Side-chain swaps in a minibinder against a YhcH/YjgK/YiaL family protein

A tryptophan on a strand is the landmark of this site on the target, a bacterial YhcH/YjgK/YiaL family protein. With a nearby proline, it forms a nonpolar patch bordered by acidic side chains. All structures and binding outcomes described here are computed predictions, and none is an experimental measurement.

Target sequence: MIADHIENAERYAALGPLFKQAFDFLRNQKLDALADGRHDLAGDSLFALVQGYDTKPQSEGFWEAHRRYIDLQFIVWGVERIGYAPLHRMRLESYDESRDLAVLHGDGDFLTLTEGCFLLLWPEDVHMPGLQAAQSAPVRKIVFKIAK

Starting binder, 84 residues: QTASERLARAVIALLRSLAGDRVVDEFLEAVREAPPGRWNMLKFEAKDGRRYGLAFKTSRNPDAPDPPGRALLTKAFLMERPPR

Modelled complex:
Amino acid sequence: MIADHIENAERYAALGPLFKQAFDFLRNQKLDALADGRHDLAGDSLFALVQGYDTKPQSEGFWEAHRRYIDLQFIVWGVERIGYAPLHRMRLESYDESRDLAVLHGDGDFLTLTEGCFLLLWPEDVHMPGLQAAQSAPVRKIVFKIAK
Amino acid sequence: QTASERLARAVIALLRSLAGDRVVDEFLEAVREAPPGRWNMLKFEAKDGRRYGLAFKTSRNPDAPDPPGRALLTKAFLMERPPR
Repeated sequence: MIADHIENAERYAALGPLFKQAFDFLRNQKLDALADGRHDLAGDSLFALVQGYDTKPQSEGFWEAHRRYIDLQFIVWGVERIGYAPLHRMRLESYDESRDLAVLHGDGDFLTLTEGCFLLLWPEDVHMPGLQAAQSAPVRKIVFKIAK
Repeated sequence: QTASERLARAVIALLRSLAGDRVVDEFLEAVREAPPGRWNMLKFEAKDGRRYGLAFKTSRNPDAPDPPGRALLTKAFLMERPPR
């Protein structure tokens, strides 16, 4: 798991060309003007999911992971708390292949992400996204799916 | 009168207090141009230098005579944004 601010994105360009392409998208686009939904950058190898939603209580959250994709989750504006735990601490409940979605149980630690911050989440990085900080509030987020 | 009108008046009063008439004019333009049914954002700097965002949603009023489908403010949320 990597957490940083977009101003430091150059540190991570060496991870690979799809990572660089995702960070270039974040720097070169008018992010506030993007339509909600899926945007293809390199077909199924790299796409972005533009989302807007109200954050929720932790009691409504689920621990999840992805097996086929690395997540780059970026906060366009707003505040979101995200739970994190390494896979070895968690117990798998189910895996939905069509959605690339594992659901897990266990305990973890929580991060607060603000505007301009991102997380990189590999398949071993279990996370509970979409959580409120002080109260339910709107957030705009972009989730890049980067093929392994 | 309506819930939308009460909300708009409250938001306008808040924006005027925080940042003045120029930001109010920007807000009114942003409401008119906003795509309906999704969160939109007006970014501004307050008189004291703090950075804010007003998140808002609109809908269309099908009964509005001119222009038809006039934007109605349905939700608003004021947030402070990180410093530069």

In the starting model, binder residues W39, M41, A55 and M79 gather around target W77, and all but M41 also meet target P138, as does binder F77. At the edges, binder W39 hydrogen-bonds to target D54, while binder K43 and R81 form salt bridges with target D32 and E115, respectively. Each variant is made from and compared with the current lead, the best design up to that point. Residues belong to the binder unless marked as the target's.

Variant 1. R38->A shortens a loop arginine that grazes target A35 and D36, and R81->S removes the loop arginine paired with target E115. The variant scores far below the starting design and is dropped. It cannot be placed on the target with confidence. Loss of the salt bridge is a plausible cause, since serine has neither the charge nor the reach, but the two swaps are not separated.

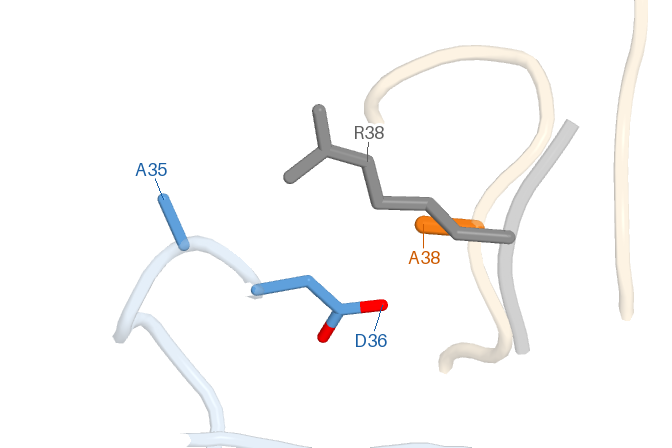
The R38->A swap beside target A35 and D36, with the old side chain in gray, the new one in orange and target residues in blue. Here and below, any dashes link polar atoms that lie close in one sampled model; the text counts only contacts that most of the models share.

Variant 2. S17->R in the first helix and L42->V in the first strand replace residues with no consistent target contact. The pair is predicted to boost binding, and this variant becomes the current lead. Neither new residue engages the target, so their contacts do not explain the gain. Valine's preference for strands might steady the segment bearing M41 and K43.

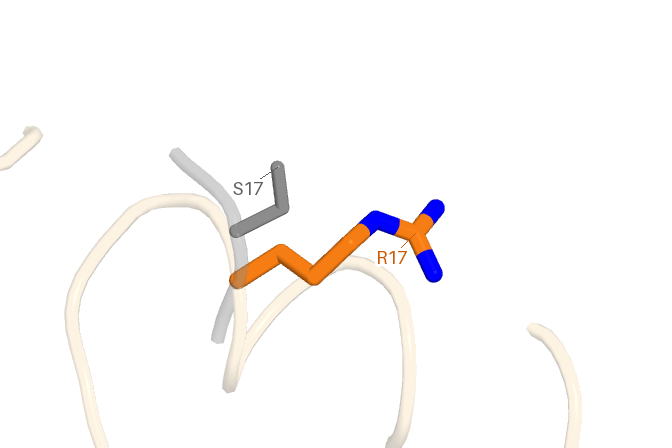
The S17->R swap, with no target residue near enough to draw.

Variant 3. R38->I replaces a loop residue resting against target D36, while A19->G in a loop and E45->R in the first strand lie outside the interface. The score is essentially unchanged, and the current lead stays. Isoleucine also rests against target D36, suggesting that this contact does not need a positive charge.

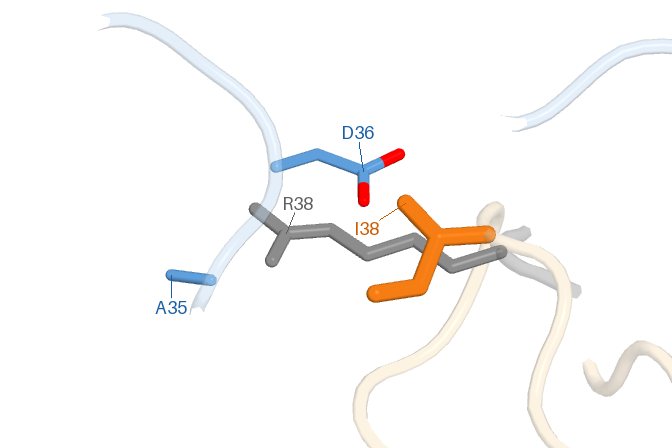
The R38->I swap beside target A35 and D36.

Variant 4. M41->R and A55->D alter two strand residues that lie against target W77, with A55 also touching target P138. V23->S changes a noncontacting residue in the second helix. By the score the variant is far inferior, and it is discarded. No reliable binding arrangement emerges. Burying charges against a nonpolar patch is probably costly, because they must shed their surrounding water.

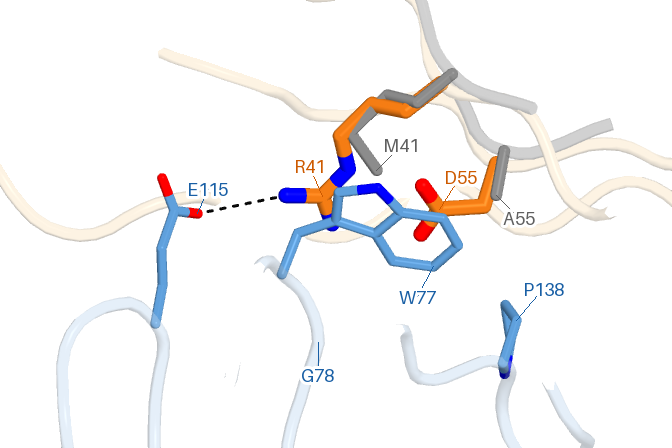
The A55->D and M41->R swaps with target W77, G78, E115 and P138.

Variant 5. K43->F in the first strand and K75->H in the third replace lysines that, in the current lead, form salt bridges with target D32 and D54, respectively. Together they are predicted to diminish binding sharply and are not kept. The binder's placement becomes uncertain. Phenylalanine is uncharged and histidine mostly so at neutral pH, which likely deprives both aspartates of their partners.

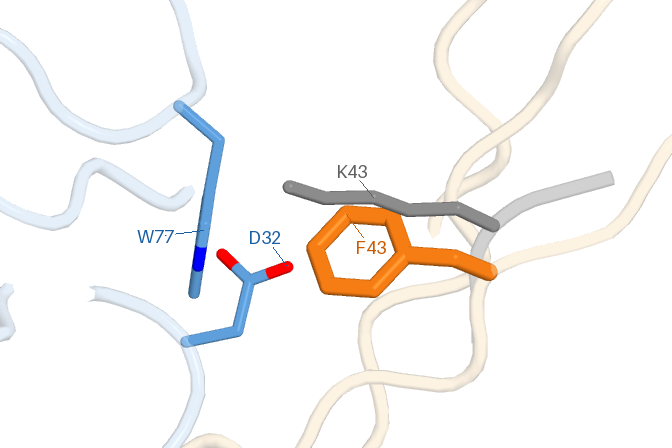
The K43->F swap near target D32 and W77.

Variant 6. D25->R in the second helix and P68->D in a loop change positions that make no lasting contact with the target. This variant scores above the current lead and takes its place. The new side chains also stay out of the interface, so the benefit is presumably indirect and cannot be assigned to either swap.

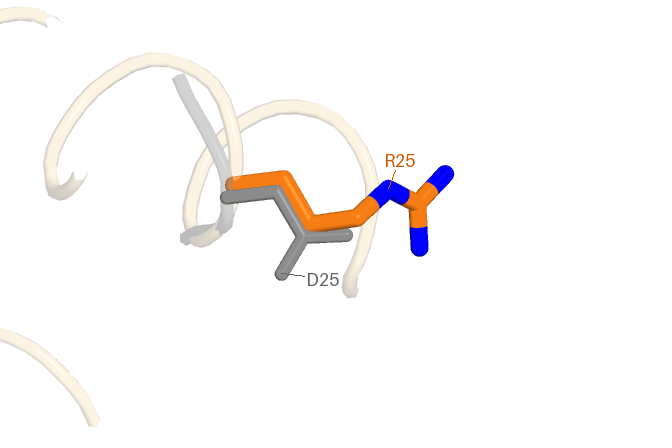
The D25->R swap, with no target residue within drawing range.

Variant 7. F77->N replaces the third-strand ring lying on target A137 and P138, and R81->K changes the partner of target E115. The result scores far below the current lead and is set aside. No dependable complex is predicted. Asparagine offers little nonpolar surface, while lysine keeps the charge but lacks arginine's reach and paired hydrogen bonds. Either loss could be responsible.

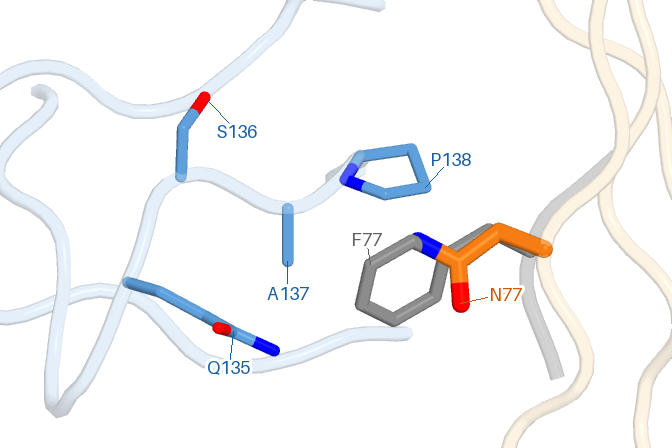
The F77->N swap beside target Q135, S136, A137 and P138.

Variant 8. W39->P removes a loop tryptophan that touches target Y53, D54, W77 and P138 and hydrogen-bonds to that aspartate. M41->I alters another contact with target W77. The variant is inferior by the score and is not carried forward. Proline meets target G52, Y53, W77 and P138, and isoleucine still meets target W77. Elsewhere, K43 gains a contact with target W77, and F77 with target Q135. These additions may not make up for the lost indole ring and its hydrogen bond, although the branched isoleucine could also contribute.

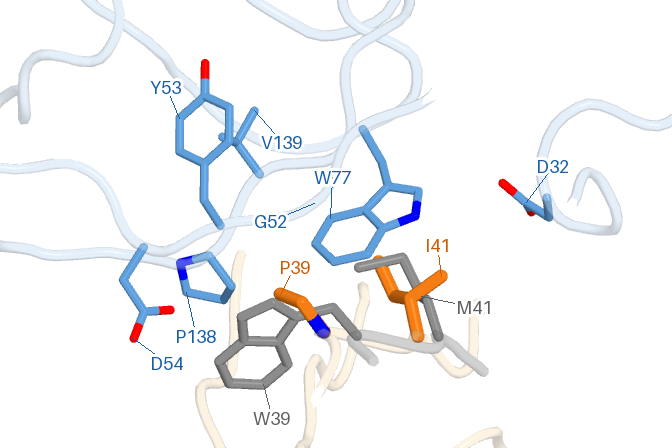
The W39->P and M41->I swaps with target residues including G52, Y53, D54, W77 and P138.

Variant 9. V11->A in the first helix joins R22->E and E29->R in the second, all at positions without a regular target contact. Predicted binding is about the same, so the current lead is retained. The replacements make no such contact either, and the helices appear to tolerate this combination.

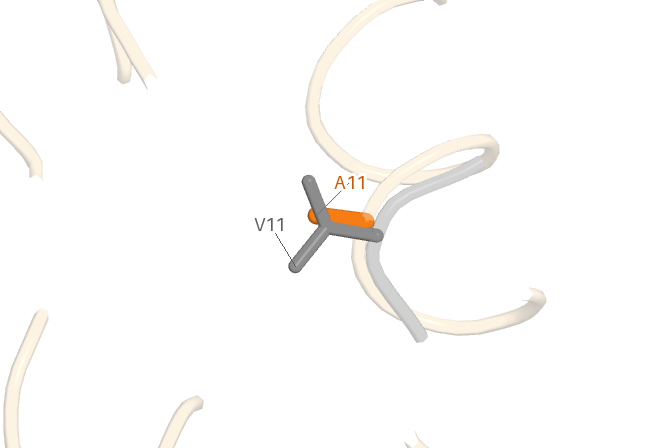
The V11->A swap, with no target residue close enough to show.

Variant 10. K75->Y and R81->N replace the residues paired with target D54 and E115, respectively. The two swaps are predicted to diminish binding greatly, and neither is adopted. The modelled binder finds no well-defined position. Both replacements are neutral, so the likely cause is the loss of two charge pairs at once.

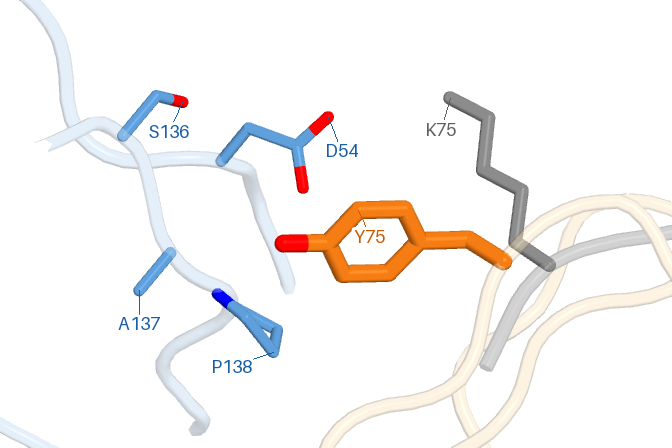
The K75->Y swap near target D54, S136, A137 and P138.

Variant 11. I12->V trims a residue in the first helix, while P36->A and N61->D alter loops. None of the original residues holds a target contact. The variant scores roughly level with the current lead, which remains in place. The new residues also sit outside the interface, consistent with modest changes that leave the binding face intact.

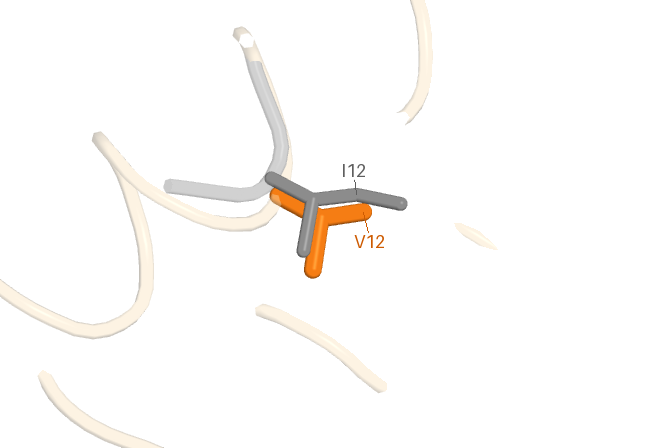
The I12->V swap, with no target residue near enough to appear.

Variant 12. I12->E and V23->I change nonpolar residues in the first and second helices, neither in steady contact with the target. This design scores below the current lead and is dropped. No new contact accounts for the decline. Since valine is tolerated at position 12 in variant 11, a charge there may disturb the binder's own packing, though an effect of V23->I is not excluded.

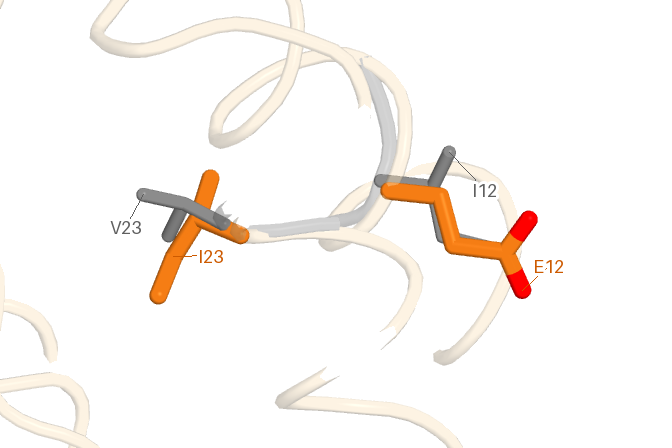
The I12->E and V23->I swaps, with no target residue close enough to draw.

Variant 13. M41->Q and K43->A act on the first strand, where methionine lies against target W77 and lysine pairs with target D32. The variant is far inferior by the score and is not kept. Glutamine still reaches target W77, but alanine only brushes target D32, and R81 now engages both of those target residues. W39 loses target W77, while M79 loses target G78 and P138. A more polar center and a missing lysine together seem to shift the whole interface.

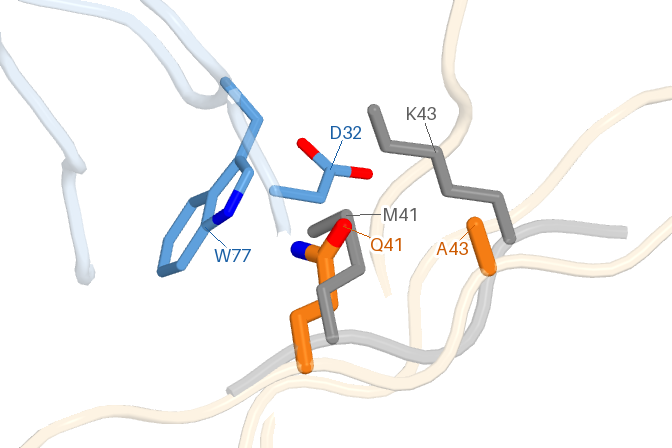
The M41->Q and K43->A swaps beside target D32 and W77.

Variant 14. K75->N replaces the lysine bridging to target D54, and P82->Y replaces a loop proline nestled against target E115. The variant scores far below the current lead and is discarded. Neither new residue keeps a stable hold on the target. Asparagine is short and neutral, and tyrosine may not fit where the compact proline does, so either could explain the drop.

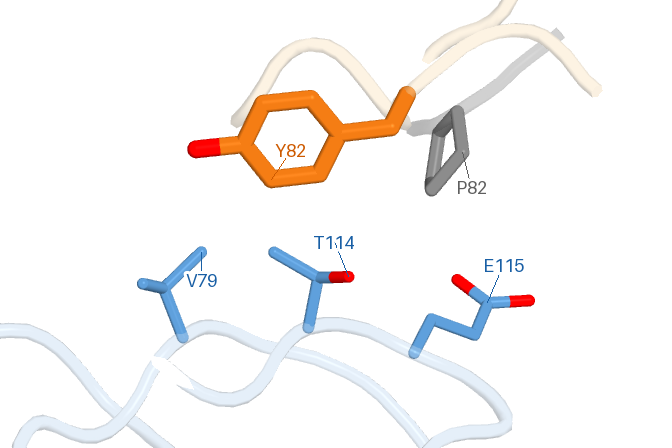
The P82->Y swap near target V79, T114 and E115.

Variant 15. A10->E in the first helix, R22->E in the second and Y52->S in the second strand all fall outside the contact surface. The combination is superior by the score and becomes the current lead. The new residues form no steady target contacts, leaving the gain unexplained. R22->E also occurs in variant 9, which shows no gain, but different accompanying swaps prevent any firm attribution.

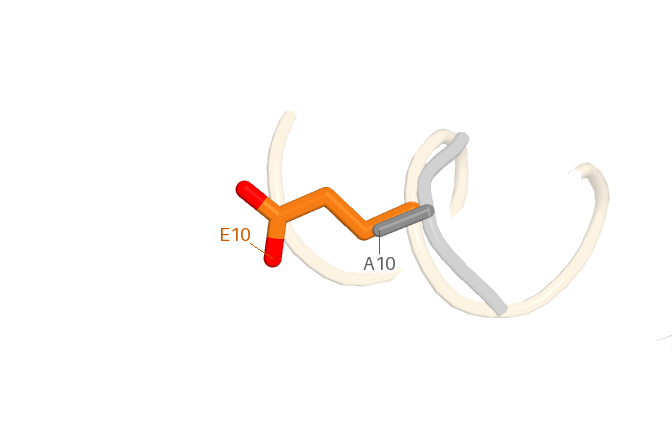
The A10->E swap, with no target residue in drawing range.

Variant 16. R38->Y replaces an arginine that now hydrogen-bonds to the backbone of target D32 and L34 while sitting near the like charge of target R140. N40->V changes a first-strand residue that skims target W77. Predicted binding hardly moves, and the current lead stands. Tyrosine lies against target D36, valine still only skims target W77, and W39 loses its contact with target G52. Relief of charge repulsion may offset the lost hydrogen bonds.

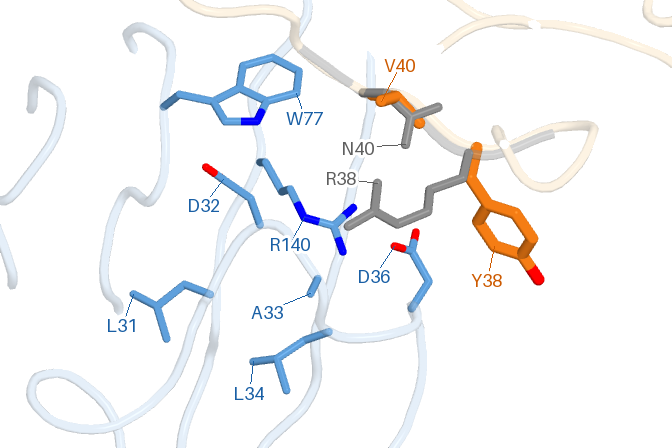
The R38->Y and N40->V swaps with target residues including D32, L34, D36, W77 and R140.

Variant 17. R38->P replaces the same backbone-binding arginine, and A55->L enlarges the second-strand residue tucked against target W77 and P138. The pair is predicted to diminish binding severely and is rejected. No trustworthy placement results. Because position 38 accepts isoleucine and tyrosine, crowding by leucine is a reasonable suspect, but proline could also distort the loop leading into W39.

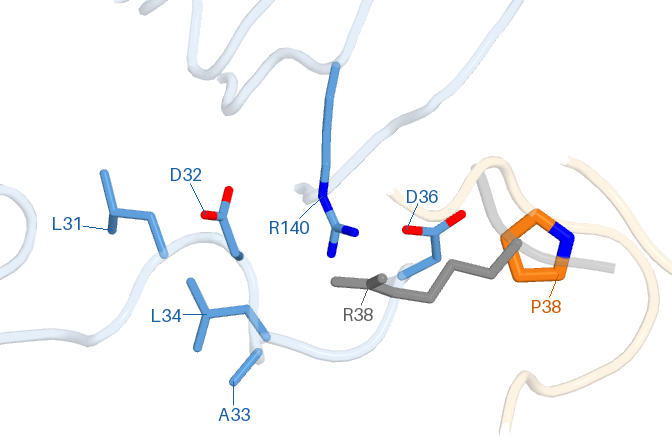
The R38->P swap with target residues including D32, L34, D36 and R140.

Variant 18. F77->E puts an acid in place of the ring covering target A137 and P138, and R81->N removes the charge facing target E115. The variant scores far below the current lead and is not retained. Its position on the target is unresolved. Glutamate is probably a poor match for that nonpolar surface, and asparagine cannot restore the salt bridge.

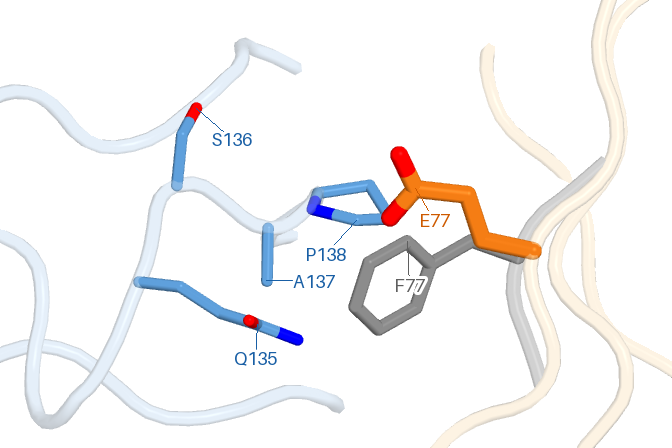
The F77->E swap beside target Q135, S136, A137 and P138.

The best design overall is variant 15, which scores far above the start and has a confidently predicted interface. It carries A10->E, S17->R, R22->E, D25->R, L42->V, Y52->S and P68->D.

Final sequence: QTASERLAREVIALLRRLAGDEVVREFLEAVREAPPGRWNMVKFEAKDGRRSGLAFKTSRNPDAPDPDGRALLTKAFLMERPPR

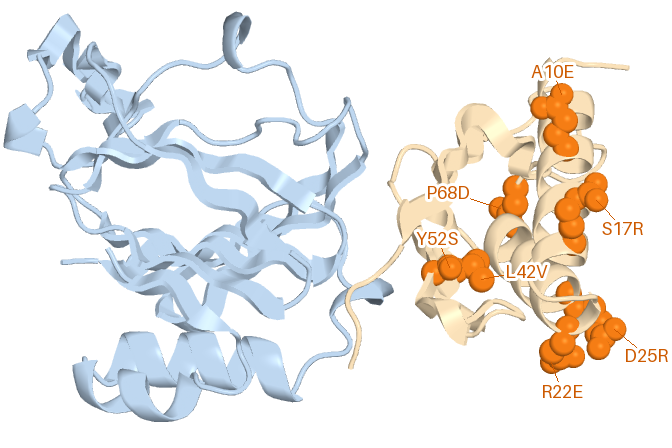
The whole final complex, with the target in pale blue, the binder in pale orange and side chains that differ from the start as orange spheres.

The predictions favor a nonpolar cluster over target W77 and P138: a large aromatic at binder position 39, flexible methionines at 41 and 79, a small alanine at 55, and a phenylalanine at 77 that also covers target A137. Around it they favor long, positive side chains, with K43 facing target D32, K75 facing target D54, and R81, alongside P82, facing target E115. These preferences are inferred from modelled contacts and combined swaps, and M79 itself is never varied.

Position 38 is more permissive, accepting arginine, isoleucine or tyrosine, and every predicted gain comes from swaps outside the contact surface. The predictions thus favor keeping the central cluster and its three salt bridges intact, while avoiding polar or charged residues in the cluster, extra bulk at position 55, and neutral residues opposite those three target acids.